Fitting a nanobody to a thioredoxin from Cytophagia

This site on a thioredoxin from Cytophagia posed a problem of mixed chemistry. Greasy side chains from its strands and a helix lay close to acidic, basic and hydroxyl groups, so a binder had to cover the nonpolar surface without leaving polar groups stranded. All structures and effects on binding described here were a model's predictions, not measurements.

Target sequence: MTPINTTPSTVLILFYQTVGIEQCAVFEQLKAQFSNQAKFIMVEVGHNPEVANSFEINTATLPTIVEINNGKETWRHMGAFETNDMIQHLAGFHGQDMMYA

Starting nanobody sequence: EVQLVESGGGLVQPGGSLRLSCTTSTSILDLFIMGWYRQAPGKQRELVASIFYFGFTIYADSMKGRFTISRDNARNTVFLEMNNLTTEDTAVYYCNAKEEVGGYIEESYWGQGTQVTVSS

Computed backbone of the complex, before any changes:
Amino acid sequence: MTPINTTPSTVLILFYQTVGIEQCAVFEQLKAQFSNQAKFIMVEVGHNPEVANSFEINTATLPTIVEINNGKETWRHMGAFETNDMIQHLAGFHGQDMMYA
Amino acid sequence: EVQLVESGGGLVQPGGSLRLSCTTSTSILDLFIMGWYRQAPGKQRELVASIFYFGFTIYADSMKGRFTISRDNARNTVFLEMNNLTTEDTAVYYCNAKEEVGGYIEESYWGQGTQVTVSS
Repeated sequence: MTPINTTPSTVLILFYQTVGIEQCAVFEQLKAQFSNQAKFIMVEVGHNPEVANSFEINTATLPTIVEINNGKETWRHMGAFETNDMIQHLAGFHGQDMMYA
Repeated sequence: EVQLVESGGGLVQPGGSLRLSCTTSTSILDLFIMGWYRQAPGKQRELVASIFYFGFTIYADSMKGRFTISRDNARNTVFLEMNNLTTEDTAVYYCNAKEEVGGYIEESYWGQGTQVTVSS
């Protein structure tokens, strides 16, 4: 029996508001494909201002994705994103970086 | 519905220490973010510290180095260890939790609060 460890070591957090709500559908698509490799969390910034502030989220650059590995931020993307670009990042399209994570 | 019960508050001398506990009525695995807020008389409620269930922690700048948040998933409990307390730390301390449902962070749940009084 696998102990209930926390999530996978990688967590992706999408910060959004009304402008970025279409991007939630893209993020859900990524979740469906990569849920065994990362936990996908969506945070509406108006409803969760303290979480957004703690990650220093600038509402002018929403949507923003923050990647957390082993409890530390390792990457972020500001502005709209495309499914294929995120797939490349998550799958390690240049391959080898994601293989060892 | 999530119920949160704080304990561990009380009267302490300046320079002293306290450990607050917050126990939840539901599985802590359903509580993506838990945290401590405080409200002093006449002041707005402010964040003290938060912890994501994957271990990421957030502290208000004024709390760094003096306060430590931690979590025991098996006991459905979050702790706040407070050291080097001053009279400025006197407040009601509230436990807060946010559920994650389908990847989305839902509304907050709040405890009733526990009083911390720092006085000589």

Residues are numbered sequentially along each chain, not by an antibody scheme. At the start, the binder's CDR1 and CDR2 loops presented mostly hydrophobic side chains, while CDR3 made salt bridges and ran alongside the target strand carrying M42. Each candidate was made from, and compared with, the parent sequence, meaning the best design up to that point.

The first candidate carried I58→N in CDR2 and ranked better. The isoleucine had merely rested against target S54, whereas asparagine kept that contact and added a hydrogen bond, probably a better match for a hydroxyl group. Binder F32, F52 and F54 also gained packing against the same target helix, although I105 lost its backbone bond to target M42. N58 entered the parent sequence.

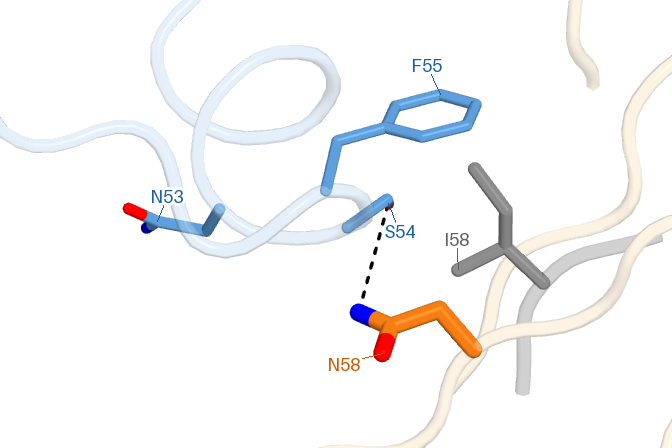
I58→N beside target N53, S54 and F55, with the old side chain gray, the new one orange and target residues blue. Only one of the repeated predictions is pictured each time, with dashes for its possible hydrogen bonds; the text follows the consensus of the predictions, so the two can differ.

With T57→R in CDR2 and K98→Y and E100→S in CDR3, predicted affinity fell sharply. Position 57 had no stable contact in either form. K98 had formed a salt bridge with target E50 and a hydrogen bond to N48, but tyrosine only lay against V51. Serine gave up the salt bridge from E100 to target K39, and the pose shifted. Losing both ion pairs was a plausible cause, though the changes could not be separated.

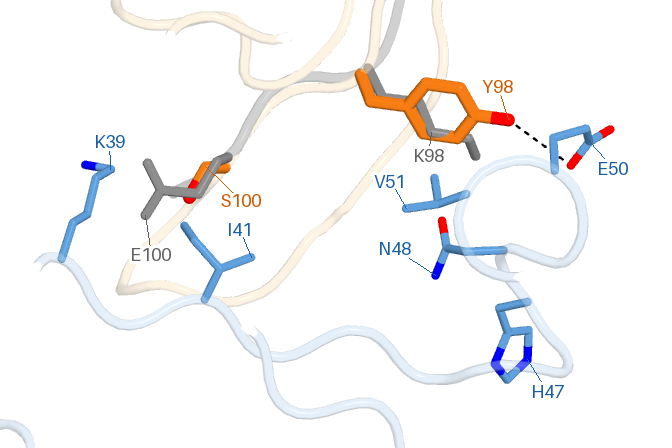
K98→Y and E100→S near target K39, I41, N48, E50 and V51.

K98→N alone scored far below the parent sequence. Short and neutral, asparagine touched target V51 but bonded to neither E50 nor N48, and binder F32 and F52 lost their packing on V51. This suggested that lysine's reach and charge secured the binder against this helix.

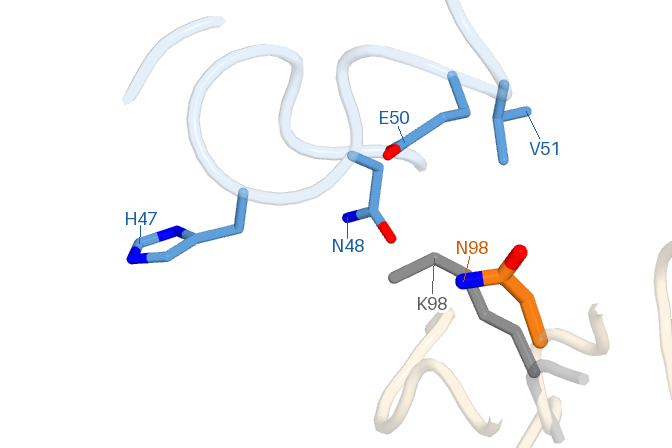
K98→N beside target H47, N48, E50 and V51.

Changing I105→T in CDR3 gave a poorer predicted binder. Isoleucine had packed against target I41 and N48. Threonine hydrogen-bonded to N48 but left I41, as did binder E100. The new bond apparently did not repay the lost nonpolar contact.

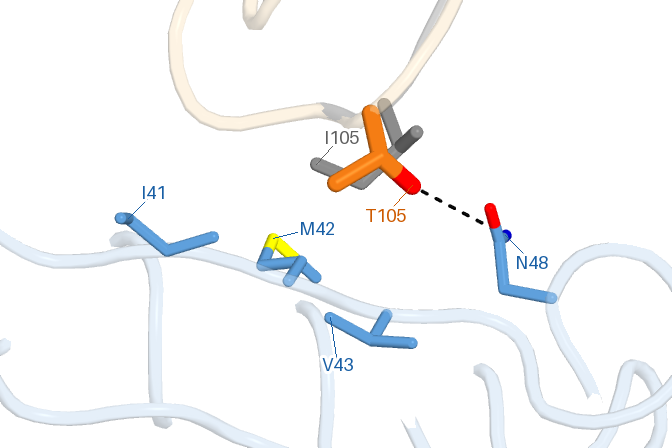
I105→T near target I41, M42, V43 and N48.

A candidate combining K98→H, E100→L and G102→E ranked much worse. Histidine hydrogen-bonded to target E50 without the salt bridge or the link to N48. Leucine stayed on target I41 but could not pair with K39, and E102 only grazed target K31, to which the glycine backbone had bonded. Again both ion pairs were gone, which probably contributed.

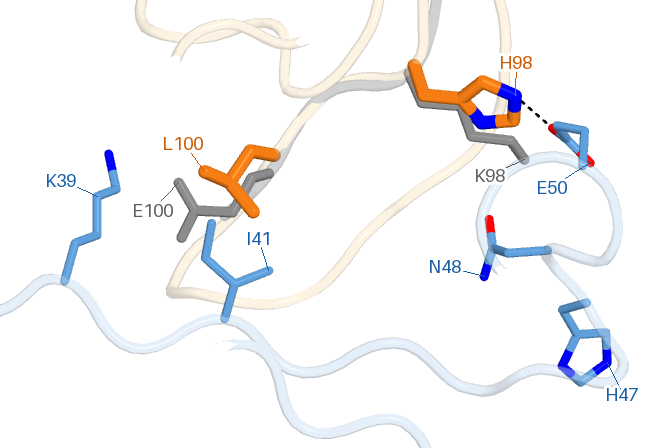
K98→H and E100→L among target K39, I41, N48 and E50.

F54→V and F56→Y in CDR2, together with K98→Q, lowered predicted affinity steeply. The F54 ring had covered target I13, F55 and I68, while the small valine only brushed the edge of that patch. Y56 moved from target S54 and F55 to G71, and glutamine lost the lysine's bonds to E50 and N48. Both hydrophobic and polar contacts suffered, so no single change could be blamed.

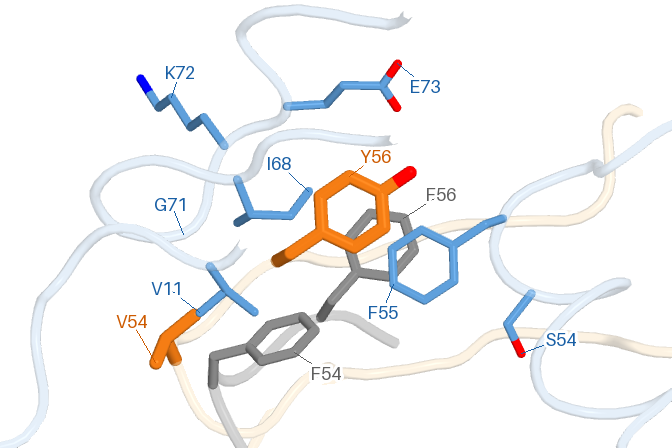
F54→V and F56→Y near target V11, S54, F55, I68 and G71.

Tested by itself, K98→Y ranked worse. This time tyrosine hydrogen-bonded to target E50, but the salt bridge and the bond to N48 were lost. The drop was milder than with asparagine, perhaps because tyrosine still reached the carboxylate, though without a complementary charge.

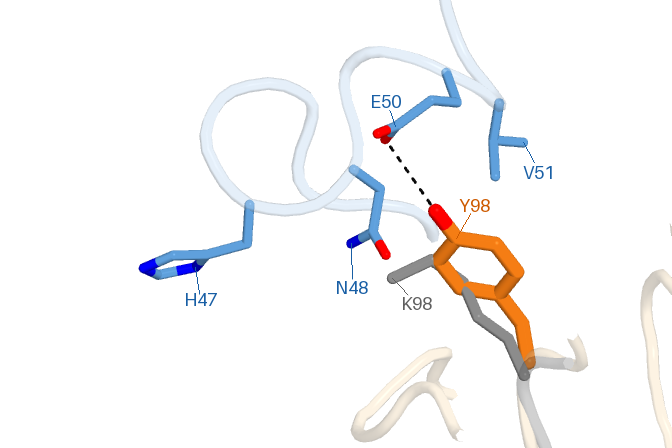
K98→Y beside target H47, N48, E50 and V51.

Predicted affinity rose with F56→H and I105→V. Histidine kept contact with target F55 but not S54. Valine packed on target V43 instead of I41 and N48, and the backbone bond to M42 returned. Binder F32 also gained target I13 and V43, and Y104 gained Y16. A smaller side chain that remained nonpolar may have let CDR3 settle against the strand, although neither change was tested alone. Both joined the parent sequence.

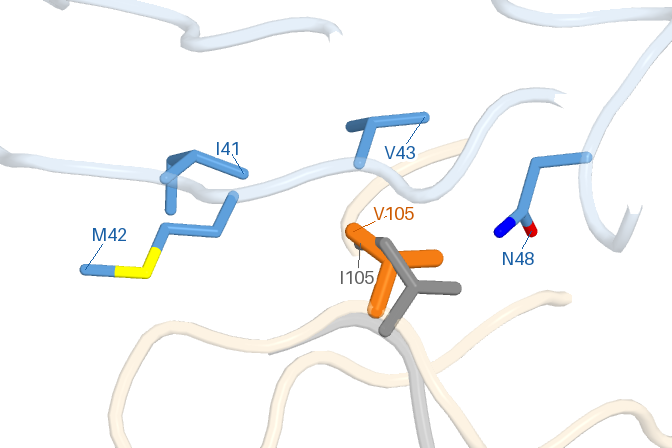
I105→V near target I41, M42, V43 and N48.

The CDR2 change F52→R produced a much poorer predicted binder. Phenylalanine had lain across target V51, S54 and F55. Arginine hydrogen-bonded to S54 and still touched F55, but it left V51, and binder F54 and H56 both lost F55. A charged group seemed ill suited to this largely hydrophobic cluster, even with new hydrogen bonds.

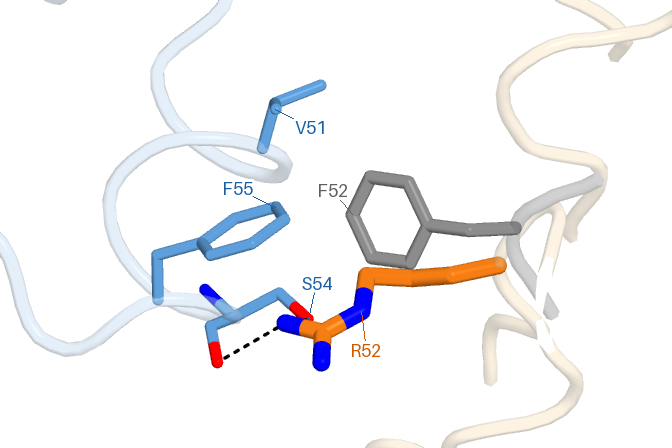
F52→R against target V51, S54 and F55.

Y53→E with F54→M also scored far below the parent sequence. Glutamate formed a salt bridge with target K39, which tyrosine had only skimmed. Methionine, however, retained just V11 from the target patch of V11, I13, F55, I68 and G71 that phenylalanine had covered. Losing that coverage was the likelier cause.

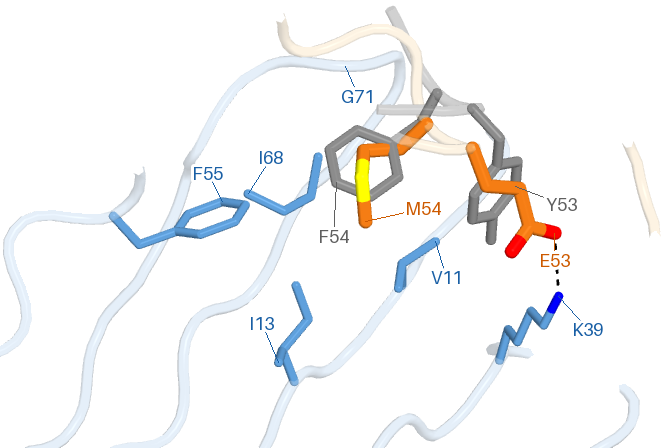
Y53→E and F54→M near target V11, I13, K39, F55 and I68.

Y53→F ranked about level with the parent sequence. Without its hydroxyl, the ring packed more closely on target V11 and K39 and reached I41, while binder H56 lost target F55. Gain and loss may have cancelled, and Y53 stayed.

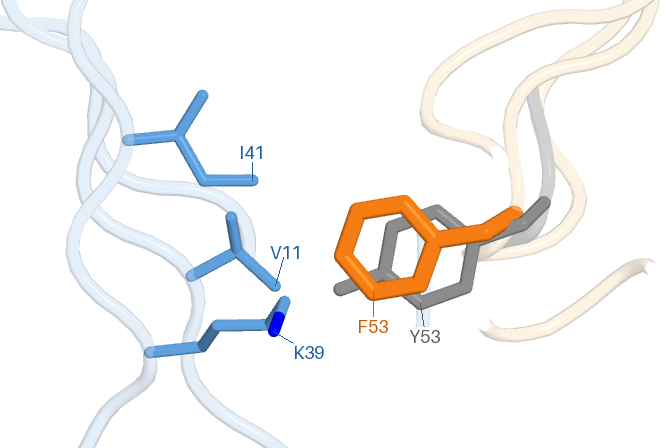
Y53→F beside target V11, K39 and I41.

Y104→R in CDR3 left predicted affinity essentially unchanged. Tyrosine had packed on target Y16 and M42 and hydrogen-bonded to E28. Arginine kept M42, hydrogen-bonded to Y16 and formed a salt bridge with E28. Either long side chain with a polar tip seemed to serve, and the tyrosine was retained.

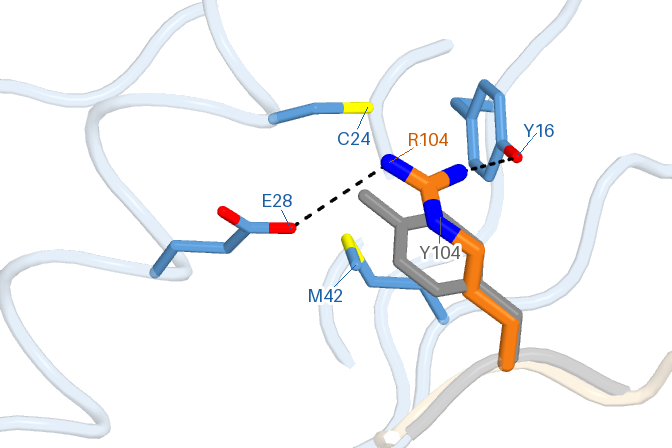
Y104→R among target Y16, C24, E28 and M42.

The single change F54→Y ranked worse. The ring kept target I68 and G71 but lost V11, I13 and F55. The added hydroxyl was probably costly to bury in so nonpolar a patch, displacing the ring.

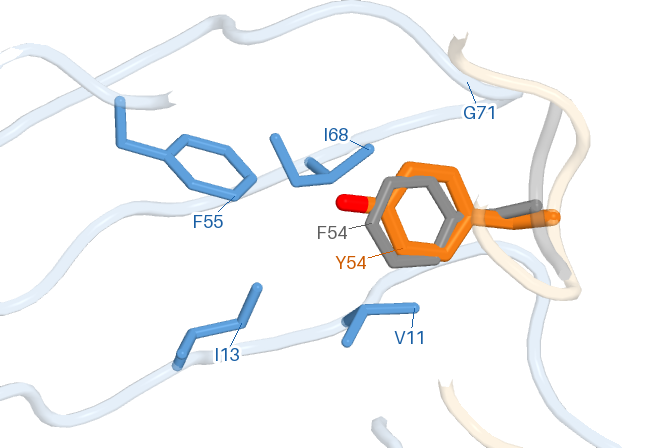
F54→Y near target V11, I13, F55, I68 and G71.

Together, I33→V in CDR1, H56→L and E100→D gave a better predicted binder. Position 33 only grazed target V51 before and after, and leucine touched target F55 more lightly than histidine had. Aspartate preserved both the salt bridge to target K39 and the packing on I41. Elsewhere, binder K98 gained target V51, and the V105 backbone bonded to target N48. These indirect gains may have mattered, since the changed residues' own contacts did not explain the result. All three changes passed into the parent sequence.

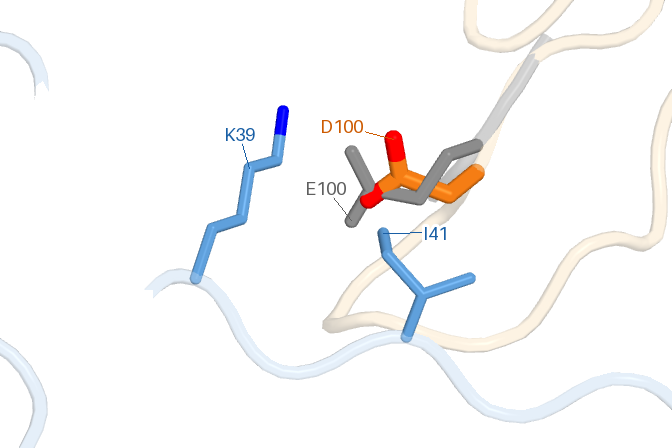
E100→D beside target K39 and I41.

Predicted affinity fell with G102→E alone. The glycine backbone had bonded to target K31, whereas glutamate packed on I41 and bonded to the M42 backbone. The pose shifted, and binder F32 lost target I13 and V43. Glycine's small size and flexibility may have been needed to seat the loop.

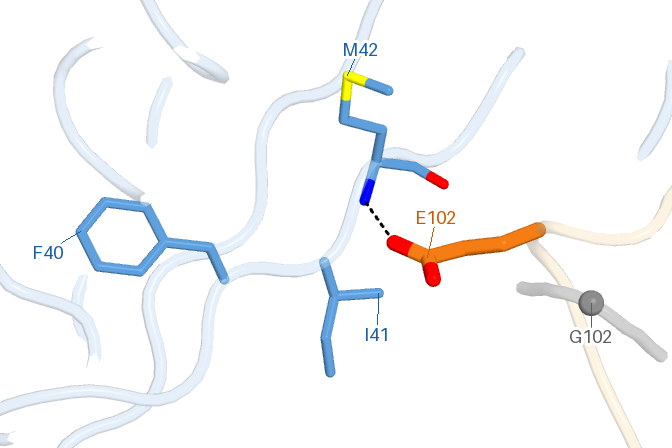
G102→E near target F40, I41 and M42, with the old binder laid onto the new pose.

The combination F52→L, Y53→H and G103→R ranked far worse. Leucine kept the phenylalanine's partners, but histidine lost target K39. Arginine preserved the backbone bond to target M42 and added a salt bridge with E28. Meanwhile binder N58 lost its hydrogen bond to target S54, and K98 its packing on E50 and V51. The contacts did not reveal which change was responsible.

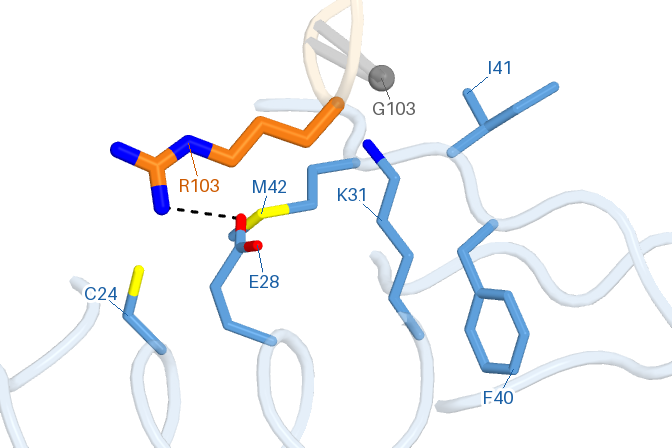
G103→R near target E28, K31, I41 and M42.

With F54→L and V105→M, the candidate scored well below the parent sequence. Leucine touched only target S9 and V11, abandoning most of the patch. Methionine kept target V43 and the M42 backbone bond but traded the hydrogen bond to N48 for packing, and binder F32 lost target V43 and V51. As with the other replacements for F54, poorer coverage probably contributed.

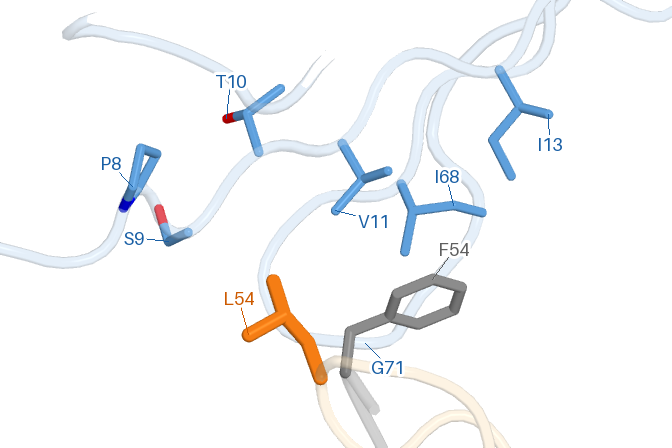
F54→L near target S9, V11, I13, I68 and G71.

F32→M in CDR1 and Y53→Q brought a large fall in predicted affinity. F32 had bridged target I13, I41, V43 and V51, and methionine kept only I41. Glutamine replaced packing on target K39 with a hydrogen bond. The broad ring at position 32 looked like the greater loss.

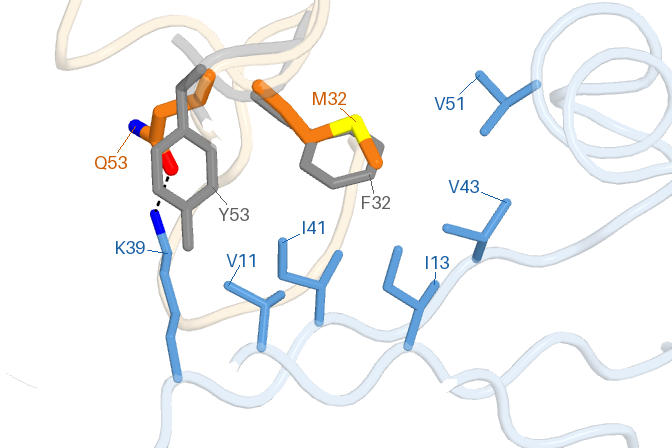
F32→M and Y53→Q among target I13, K39, I41, V43 and V51.

A candidate with F32→L, L56→F and D100→E ranked worse. Leucine, like methionine, held only target I41. F56 packed on target F55, and E100 kept the K39 salt bridge but left I41. The smaller footprint at position 32 was again a likely cause, though the other changes, both reversions, could have contributed.

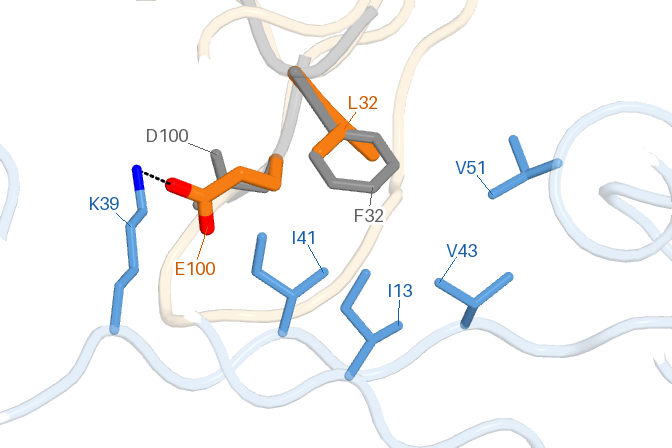
F32→L and D100→E near target I13, K39, I41, V43 and V51.

The best design overall therefore carried I33→V, F56→L, I58→N, E100→D and I105→V. It ranked far better than the starting nanobody, and its interface was predicted with confidence.

Final nanobody sequence: EVQLVESGGGLVQPGGSLRLSCTTSTSILDLFVMGWYRQAPGKQRELVASIFYFGLTNYADSMKGRFTISRDNARNTVFLEMNNLTTEDTAVYYCNAKEDVGGYVEESYWGQGTQVTVSS

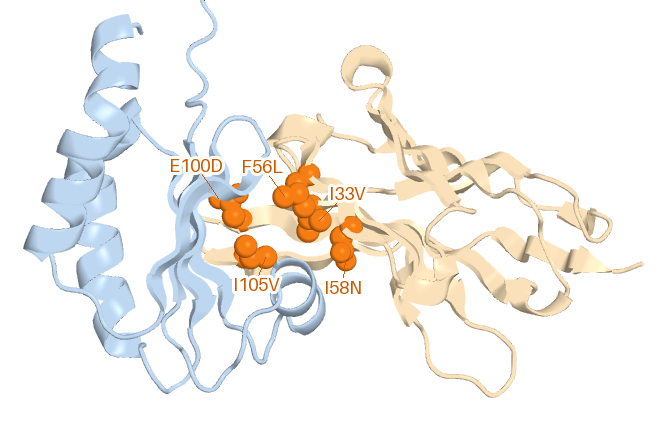
The final complex, with the target pale blue, the binder pale orange and side chains that differ from the start as orange spheres.

For this target, the predictions favored a phenylalanine core: binder F32 on target I13, I41, V43 and V51, F52 on V51, S54 and F55, and F54 on the patch around V11, I13, F55 and I68. Around it they favored matched polar partners, with K98 reaching target E50 and N48, an acid at position 100 facing K39, and N58 bonding to S54. Along the target's M42 strand, the preferred designs kept glycines at 102 and 103, a small nonpolar residue at 105, and tyrosine or arginine at 104 facing E28. Position 53 accepted tyrosine or phenylalanine, and 56 varied among the improved designs. The predictions argued against neutralizing K98, replacing G102 with glutamate, or making the core rings smaller or more polar. An added hydrogen bond or salt bridge did not rescue candidates that gave up this core packing.